# Redesigning a nanobody against SYG-1

Our target is an Ig-like domain of synaptogenesis protein SYG-1 from *Caenorhabditis elegans*: PQINLTVASKLPLRENGSALLACNVNAKPLDNVKISWYKGNQKLRETGDTLTFETLKMEDHNRDIFCEATNEIGTTRGSIKLN

Our starting nanobody, numbered sequentially along its chain: QVQLVESGGGLVQAGGSLTLSCVASGRYFSEYSFGWFRQAPGKEREFVAAISSDGSETNYADSVKGRFTISRDDAKNTVYLQMNSLKPEETAVYYCAAGINFERIVRKGVNGYWGQGTQVTVSS

A model of the two together, with the target as the first chain:
Amino acid sequence: PQINLTVASKLPLRENGSALLACNVNAKPLDNVKISWYKGNQKLRETGDTLTFETLKMEDHNRDIFCEATNEIGTTRGSIKLN
Amino acid sequence: QVQLVESGGGLVQAGGSLTLSCVASGRYFSEYSFGWFRQAPGKEREFVAAISSDGSETNYADSVKGRFTISRDDAKNTVYLQMNSLKPEETAVYYCAAGINFERIVRKGVNGYWGQGTQVTVSS
Repeated sequence: PQINLTVASKLPLRENGSALLACNVNAKPLDNVKISWYKGNQKLRETGDTLTFETLKMEDHNRDIFCEATNEIGTTRGSIKLN
Repeated sequence: QVQLVESGGGLVQAGGSLTLSCVASGRYFSEYSFGWFRQAPGKEREFVAAISSDGSETNYADSVKGRFTISRDDAKNTVYLQMNSLKPEETAVYYCAAGINFERIVRKGVNGYWGQGTQVTVSS
């Protein structure tokens, strides 16, 4: 799969603000793609194609966020750094 | 993170009309594309209609074109499915789905969010 991981919400990111990340997956077939999210090495519970931060904190600054997409062909990872 | 709740289902006579609603929770409604799907007993879930995040694109299954209309009201965080000229074979549970990618919704479904469904029964 191909991934484009972006901040879909308005920039710039602000402490105590919110953010929406979008994991745009291009894969054939489009069905049977599984999505996983990571904050650093920590796997998150979210399995949809977006990740919402309701309240951004100072510890989120410069944190690496990953979106992994897996199908029968393989696994691809997209990454973004929050600032 | 987005939660979807469908409503508006019920019993309707063949040839009648019904409007389904899907209310989405969360602050980023305008970023999502939405779709309606349906599943009759013993059948696979099938695509009915989809609308893009900005509302500029819609897509319909051939079986419903001209009779069903999908729309969105971003002020109310609600997606609608207007169903006219209903047929008995359209009896099914109707599901609302949300995702960031319009093409994924239209083609085969979504890596996203689903409601619990609302029953539509069309009597002859």

Every structure and binding outcome here is computed, not measured.

## Design 1

We begin with alanine in place of the binder's Tyr32, leucine in place of Ile100 and arginine in place of Tyr113. Applied to the starting design, these are predicted to strongly disfavor binding.

No reliable pose emerges. Tyr32 in CDR1 and Ile100 and Tyr113 in CDR3 originally all touch the target's Thr50, the tyrosines through hydrogen bonds, so we may be undermining one shared anchor.

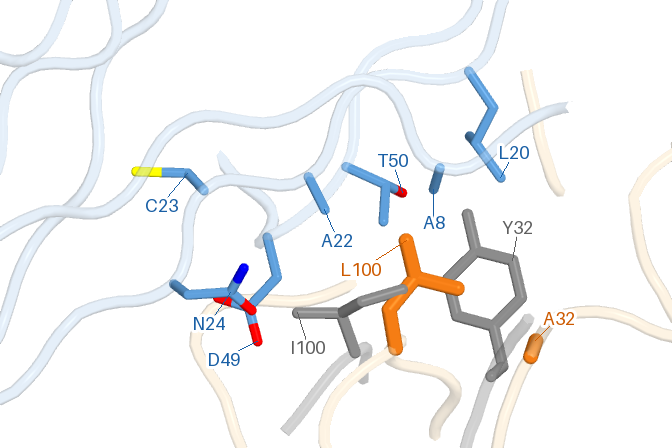
Leucine in place of Ile100 and alanine in place of Tyr32 near target Ala22, Asp49 and Thr50, with old side chains gray, new ones orange and target residues blue. Here and below, any dashes link polar atoms that lie close in one sampled model; some don't hold up in repeat predictions, and the text doesn't count them.

## Design 2

Valine in place of Ile100 and threonine in place of Asn111, compared with the running best, are predicted to reduce affinity.

Both original residues hydrogen-bond through their backbones to the target's Asp49, and Asn111 also bonds to its Val33 backbone. The new pose is too uncertain to explain the loss.

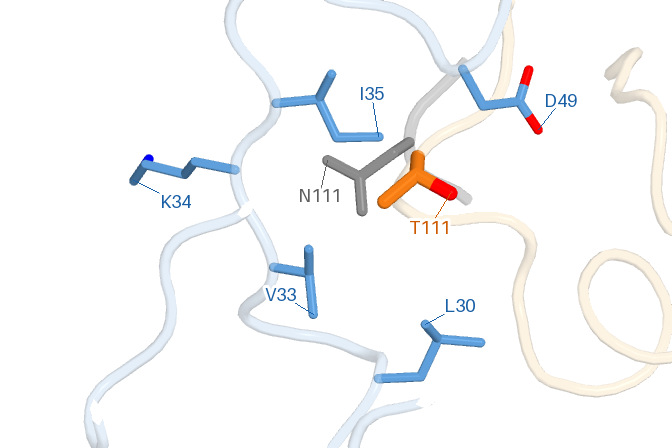
Threonine in place of Asn111, near target Val33, Ile35 and Asp49.

## Design 3

Introducing arginine in place of Tyr28, asparagine in place of Tyr32 and leucine in place of Ile100 sharply decreases predicted affinity.

Tyr28, in CDR1, lies against the target's Ser9, Leu20 and Thr52 and hydrogen-bonds to its Ser18 and Ala19. Losing both aromatic rings could cost considerable packing, though the variant cannot be placed confidently.

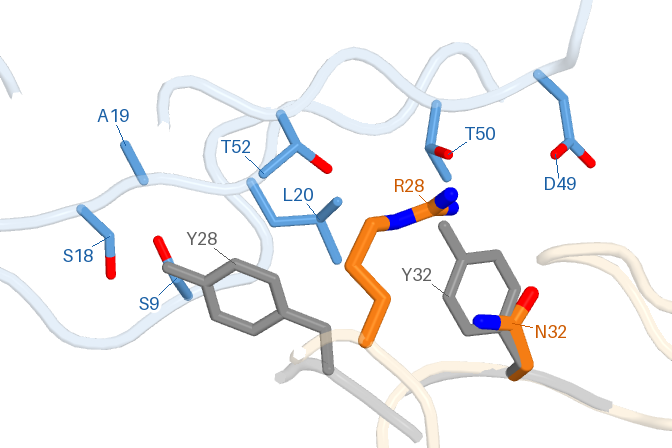
Arginine in place of Tyr28 and asparagine in place of Tyr32, overlaid on the earlier pose near target Ser18, Leu20 and Thr50.

## Design 4

Applied to the running best, valine in place of Glu31 and valine in place of Ile100 are predicted to favor binding.

In CDR1, Val31 keeps glutamate's contact with the target's Leu20 and adds Ala8, plausibly because a nonpolar side chain suits that patch. Val100 trades the target's Ala22 and Thr50 for Asn24, while the binder's Asn101 gains hydrogen bonds to Asn24 and the Val25 backbone. We cannot divide the credit, and we carry both valines forward.

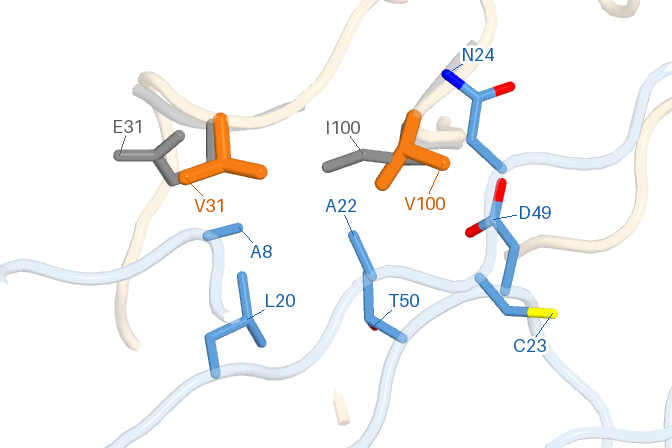
Valine in place of both Glu31 and Ile100, near target Ala8, Leu20, Asn24 and Asp49.

## Design 5

Tyrosine in place of Arg27 and glutamine in place of Asn111, compared with the running best, are predicted to reduce affinity.

Tyr27, in CDR1, touches the target's Glu54 but cannot keep arginine's salt bridge. Gln111 retains the backbone bond to the target's Asp49 while losing Val33 and Ile35, perhaps because it is too long for that spot.

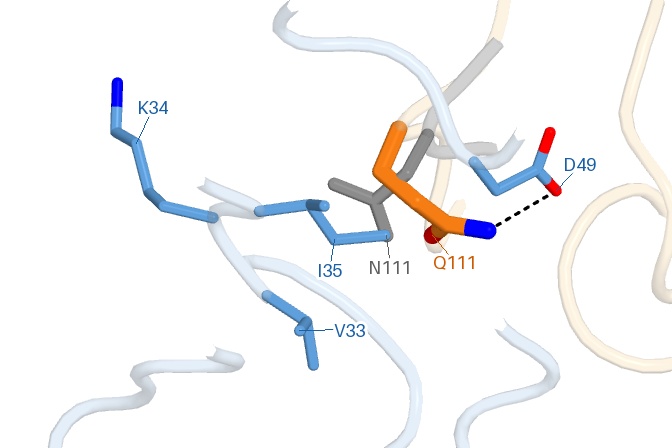
Glutamine in place of Asn111, near target Val33, Ile35 and Asp49.

## Design 6

Introducing phenylalanine in place of Tyr32 and tyrosine in place of Arg104 greatly decreases predicted affinity.

Phenylalanine lacks the hydroxyl for bonding to the target's Thr50. Arg104, in CDR3, had rested against the target's Val25, Leu30 and Val33 and bonded to the Leu30 backbone, which a rigid ring may struggle to imitate. Without a dependable pose, that remains conjecture.

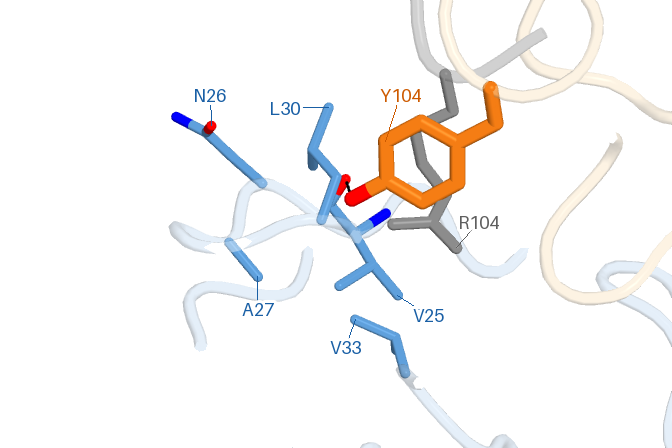
Tyrosine in place of Arg104, near target Val25, Leu30 and Val33.

## Design 7

Applied to the running best, tyrosine in place of Asn111 and threonine in place of Tyr113 are predicted to disfavor binding.

Tyr111 merely grazes the target's Gly48, and the backbone bond to Asp49 disappears. Thr113, probably too short, loses tyrosine's hydrogen bonds to the target's Glu46 and Thr50. The binder's framework residue Gln1 also loses contacts nearby.

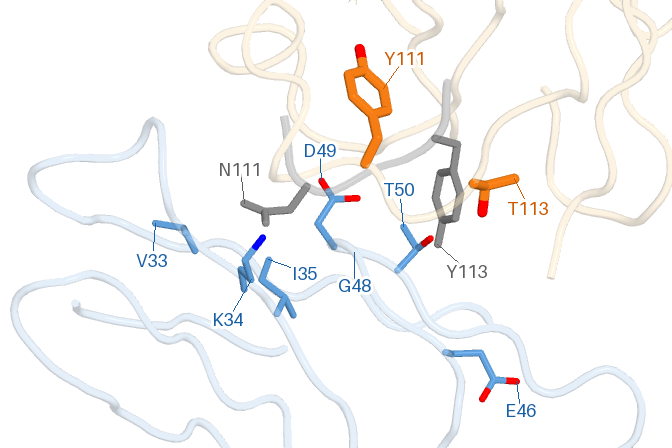
Tyrosine in place of Asn111 and threonine in place of Tyr113, near target Glu46, Gly48, Asp49 and Thr50.

## Design 8

Serine in place of Arg27 and asparagine in place of Ser33, compared with the running best, are predicted to enhance affinity.

Neither new CDR1 residue touches the target consistently, and the salt bridge to its Glu54 is gone. The contacts don't explain this gain, but they do show that the bridge is dispensable. We keep both replacements.

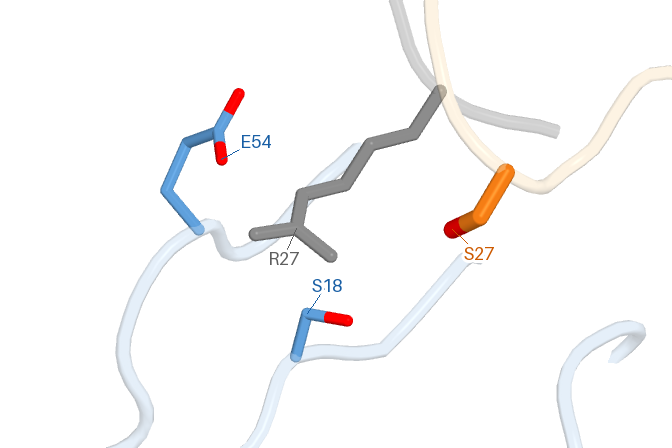
Serine in place of Arg27, near target Ser18 and Glu54.

## Design 9

Introducing phenylalanine in place of Tyr32 and asparagine in place of Arg104 decreases predicted affinity.

Phe32 still leans on the target's Thr50, without the hydrogen bond. Asn104 bonds to the target's Val25 backbone instead of Leu30's, while the binder's Asn101 loses its own bond to Val25. Either replacement could be responsible.

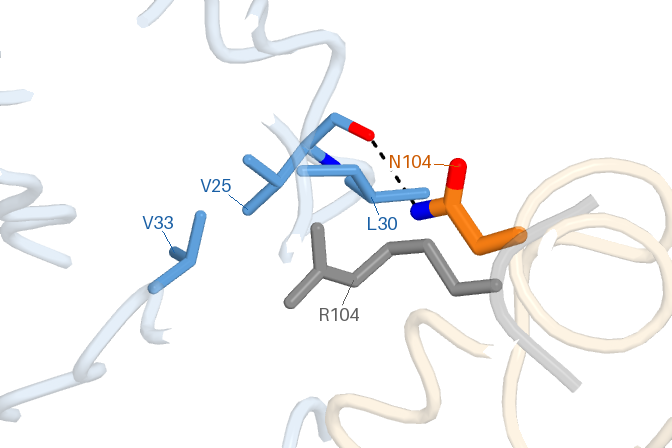
Asparagine in place of Arg104, near target Val25, Leu30 and Val33.

## Design 10

Applied to the running best, serine in place of Tyr32 and methionine in place of Arg107 are predicted to strongly disfavor binding.

Serine has a hydroxyl, but probably lacks the reach to deliver it to the target's Thr50. Arg107, in CDR3, had touched the target's Leu30. The modelled complex is too uncertain to show what methionine does.

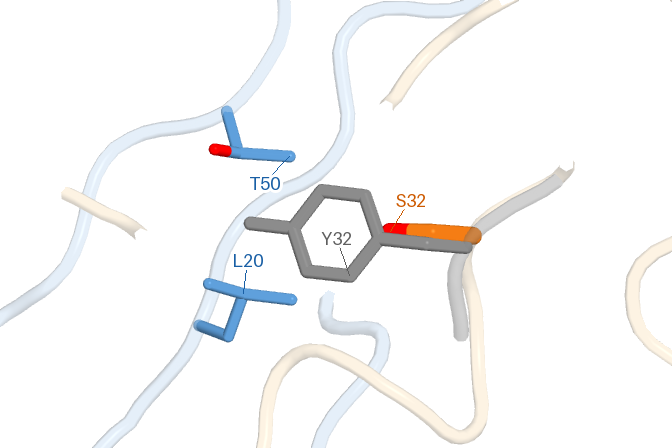
Serine in place of Tyr32, overlaid on the earlier pose near target Leu20 and Thr50.

## Design 11

Arginine in place of Tyr28 and leucine in place of Asn101, compared with the running best, are predicted to reduce affinity greatly.

We get no trustworthy pose. Besides removing the Tyr28 ring, we remove the CDR3 amide that hydrogen-bonds to the target's Asn24, Asn26 and Val25 backbone. Leucine's side chain cannot make such bonds.

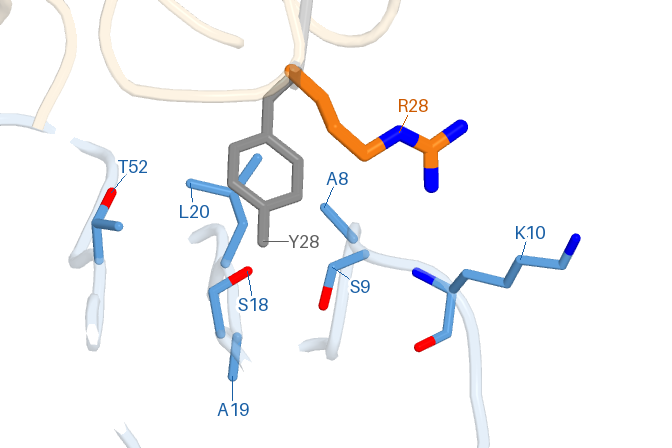
Arginine in place of Tyr28, near target Ser9, Ser18, Ala19 and Leu20.

## Design 12

Introducing tryptophan in place of Val100, valine in place of Arg104 and threonine in place of Tyr113 steeply decreases predicted affinity.

The binder's placement is again unresolved. Tryptophan may overcrowd the space valine fills among the target's Ala22, Asn24 and Asp49, while the other replacements shorten side chains that had reached its Leu30 and Glu46.

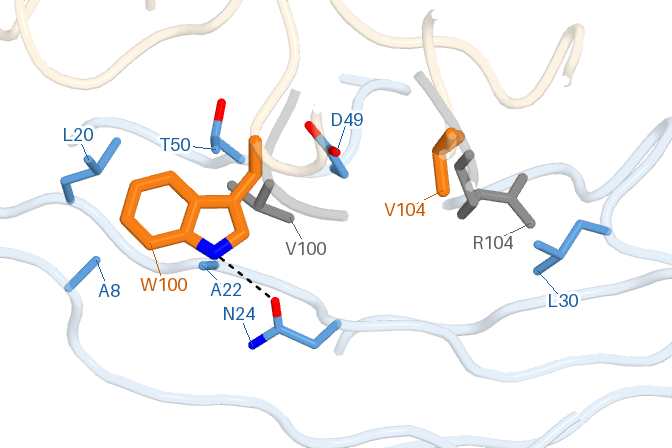
Tryptophan in place of Val100 and valine in place of Arg104, near target Ala22, Asn24, Leu30 and Asp49.

## Design 13

Applied to the running best, proline in place of Val100 and arginine in place of Tyr113 are predicted to strongly disfavor binding.

Proline has no backbone NH, and the bond to the target's Asp49 vanishes. Arg113 forms a salt bridge with the target's Glu46 but loses tyrosine's bonds to Asp49 and Thr50. Charge pairing apparently cannot make up for these losses.

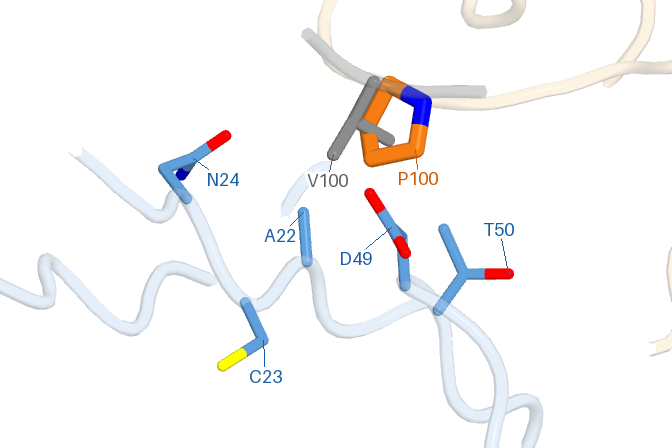
Proline in place of Val100, near target Ala22, Asp49 and Thr50.

## Design 14

Phenylalanine in place of Tyr28 and isoleucine in place of Val100, compared with the running best, are predicted to reduce affinity.

Phe28 packs broadly but forfeits the hydrogen bonds to the target's Ser18 and Ala19. Ile100 keeps valine's contacts and adds the target's Cys23. The missing hydroxyl is a plausible cause, although it isn't isolated.

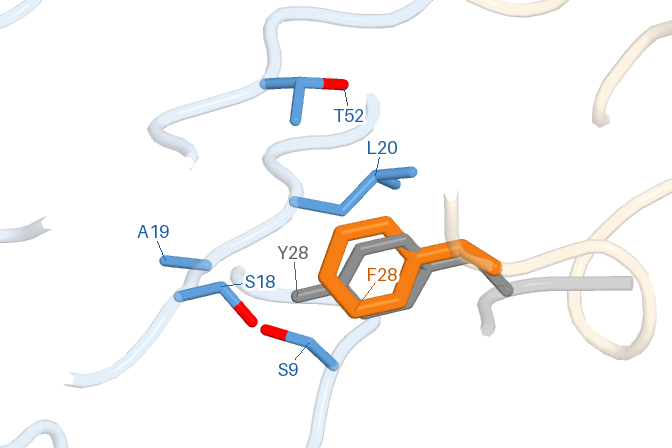
Phenylalanine in place of Tyr28, near target Ser18, Ala19 and Leu20.

## Design 15

Introducing tyrosine in place of Val31 and tyrosine in place of Arg104 decreases predicted affinity.

Tyr31 keeps the target's Ala8 and Leu20 and adds Ser9. Tyr104 touches the target's Leu30 but loses arginine's bond to that backbone and its contact with Val33, which may outweigh the extra packing.

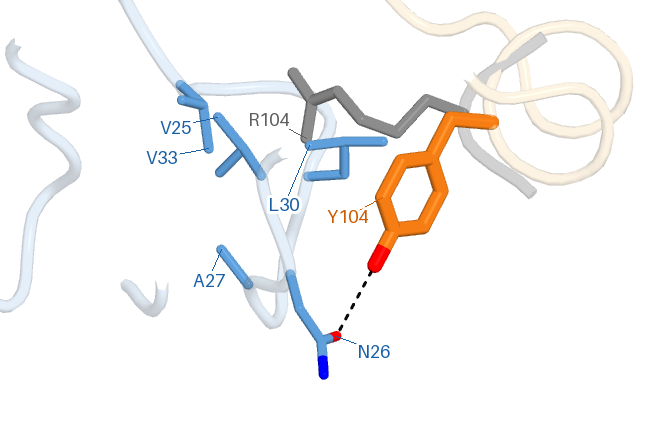
Tyrosine in place of Arg104, near target Val25, Leu30 and Val33.

## Design 16

Applied to the running best, serine in place of Arg107, histidine in place of Gly109 and threonine in place of Asn111 are predicted to favor binding.

Ser107 only brushes the target's Leu30, but His109 settles against the Leu30, Asp31 and Asn32 loop, where glycine made no lasting contact. Thr111 gives up the bond to the target's Val33, keeps Ile35 and the Asp49 backbone pairing, and adds a bond to Asp49's side chain. We keep all three, without knowing which matters most.

Notice that Val100 with Thr111 fared worse in design 2, so context appears to matter.

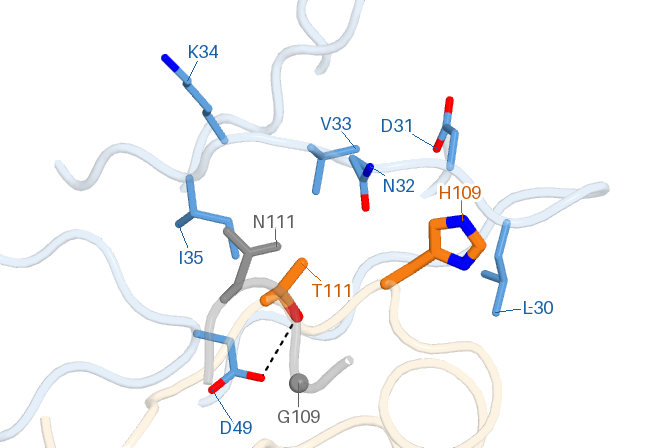
Histidine in place of Gly109 and threonine in place of Asn111, near target Leu30, Asp31, Asn32, Ile35 and Asp49.

## What this target wants

Design 16 is the best overall, carrying Ser27, Val31, Asn33, Val100, Ser107, His109 and Thr111. It is predicted to bind far better than the start, with moderate confidence in its interface.

Its sequence: QVQLVESGGGLVQAGGSLTLSCVASGSYFSVYNFGWFRQAPGKEREFVAAISSDGSETNYADSVKGRFTISRDDAKNTVYLQMNSLKPEETAVYYCAAGVNFERIVSKHVTGYWGQGTQVTVSS

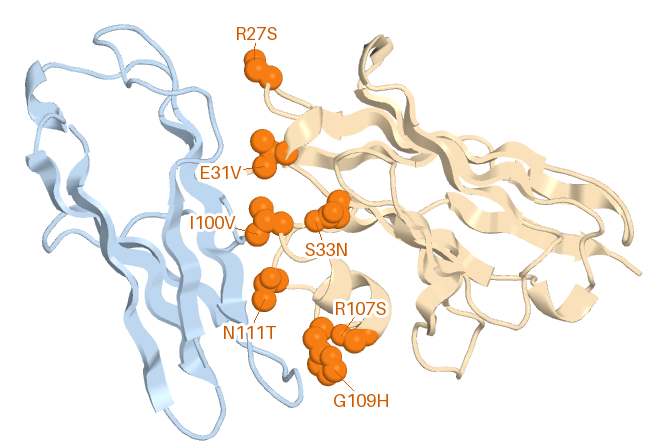
The final complex, with the target pale blue, the binder pale orange and side chains that differ from the start as orange spheres.

Because replacements always came in groups, our lessons are inferences. The predictions favor binder tyrosines that both pack and hydrogen-bond: Tyr28 at the target's Ser18 to Leu20, Tyr32 at Thr50, and Tyr113 at Glu46 and Thr50. They favor small nonpolar side chains at binder positions 31 and 100, and a compact polar one at 111, with the backbones of 100 and 111 bonded to the target's Asp49. Along the target's Asn24 to Asn32, they favor an amide at binder position 101, a long hydrogen-bond donor at 104 and histidine's ring at 109.

They disfavor designs that replace those tyrosines or Arg104, put leucine, tryptophan or proline at 100, or enlarge 111. And they give us little reason to pursue salt bridges at the expense of packing and backbone hydrogen bonds.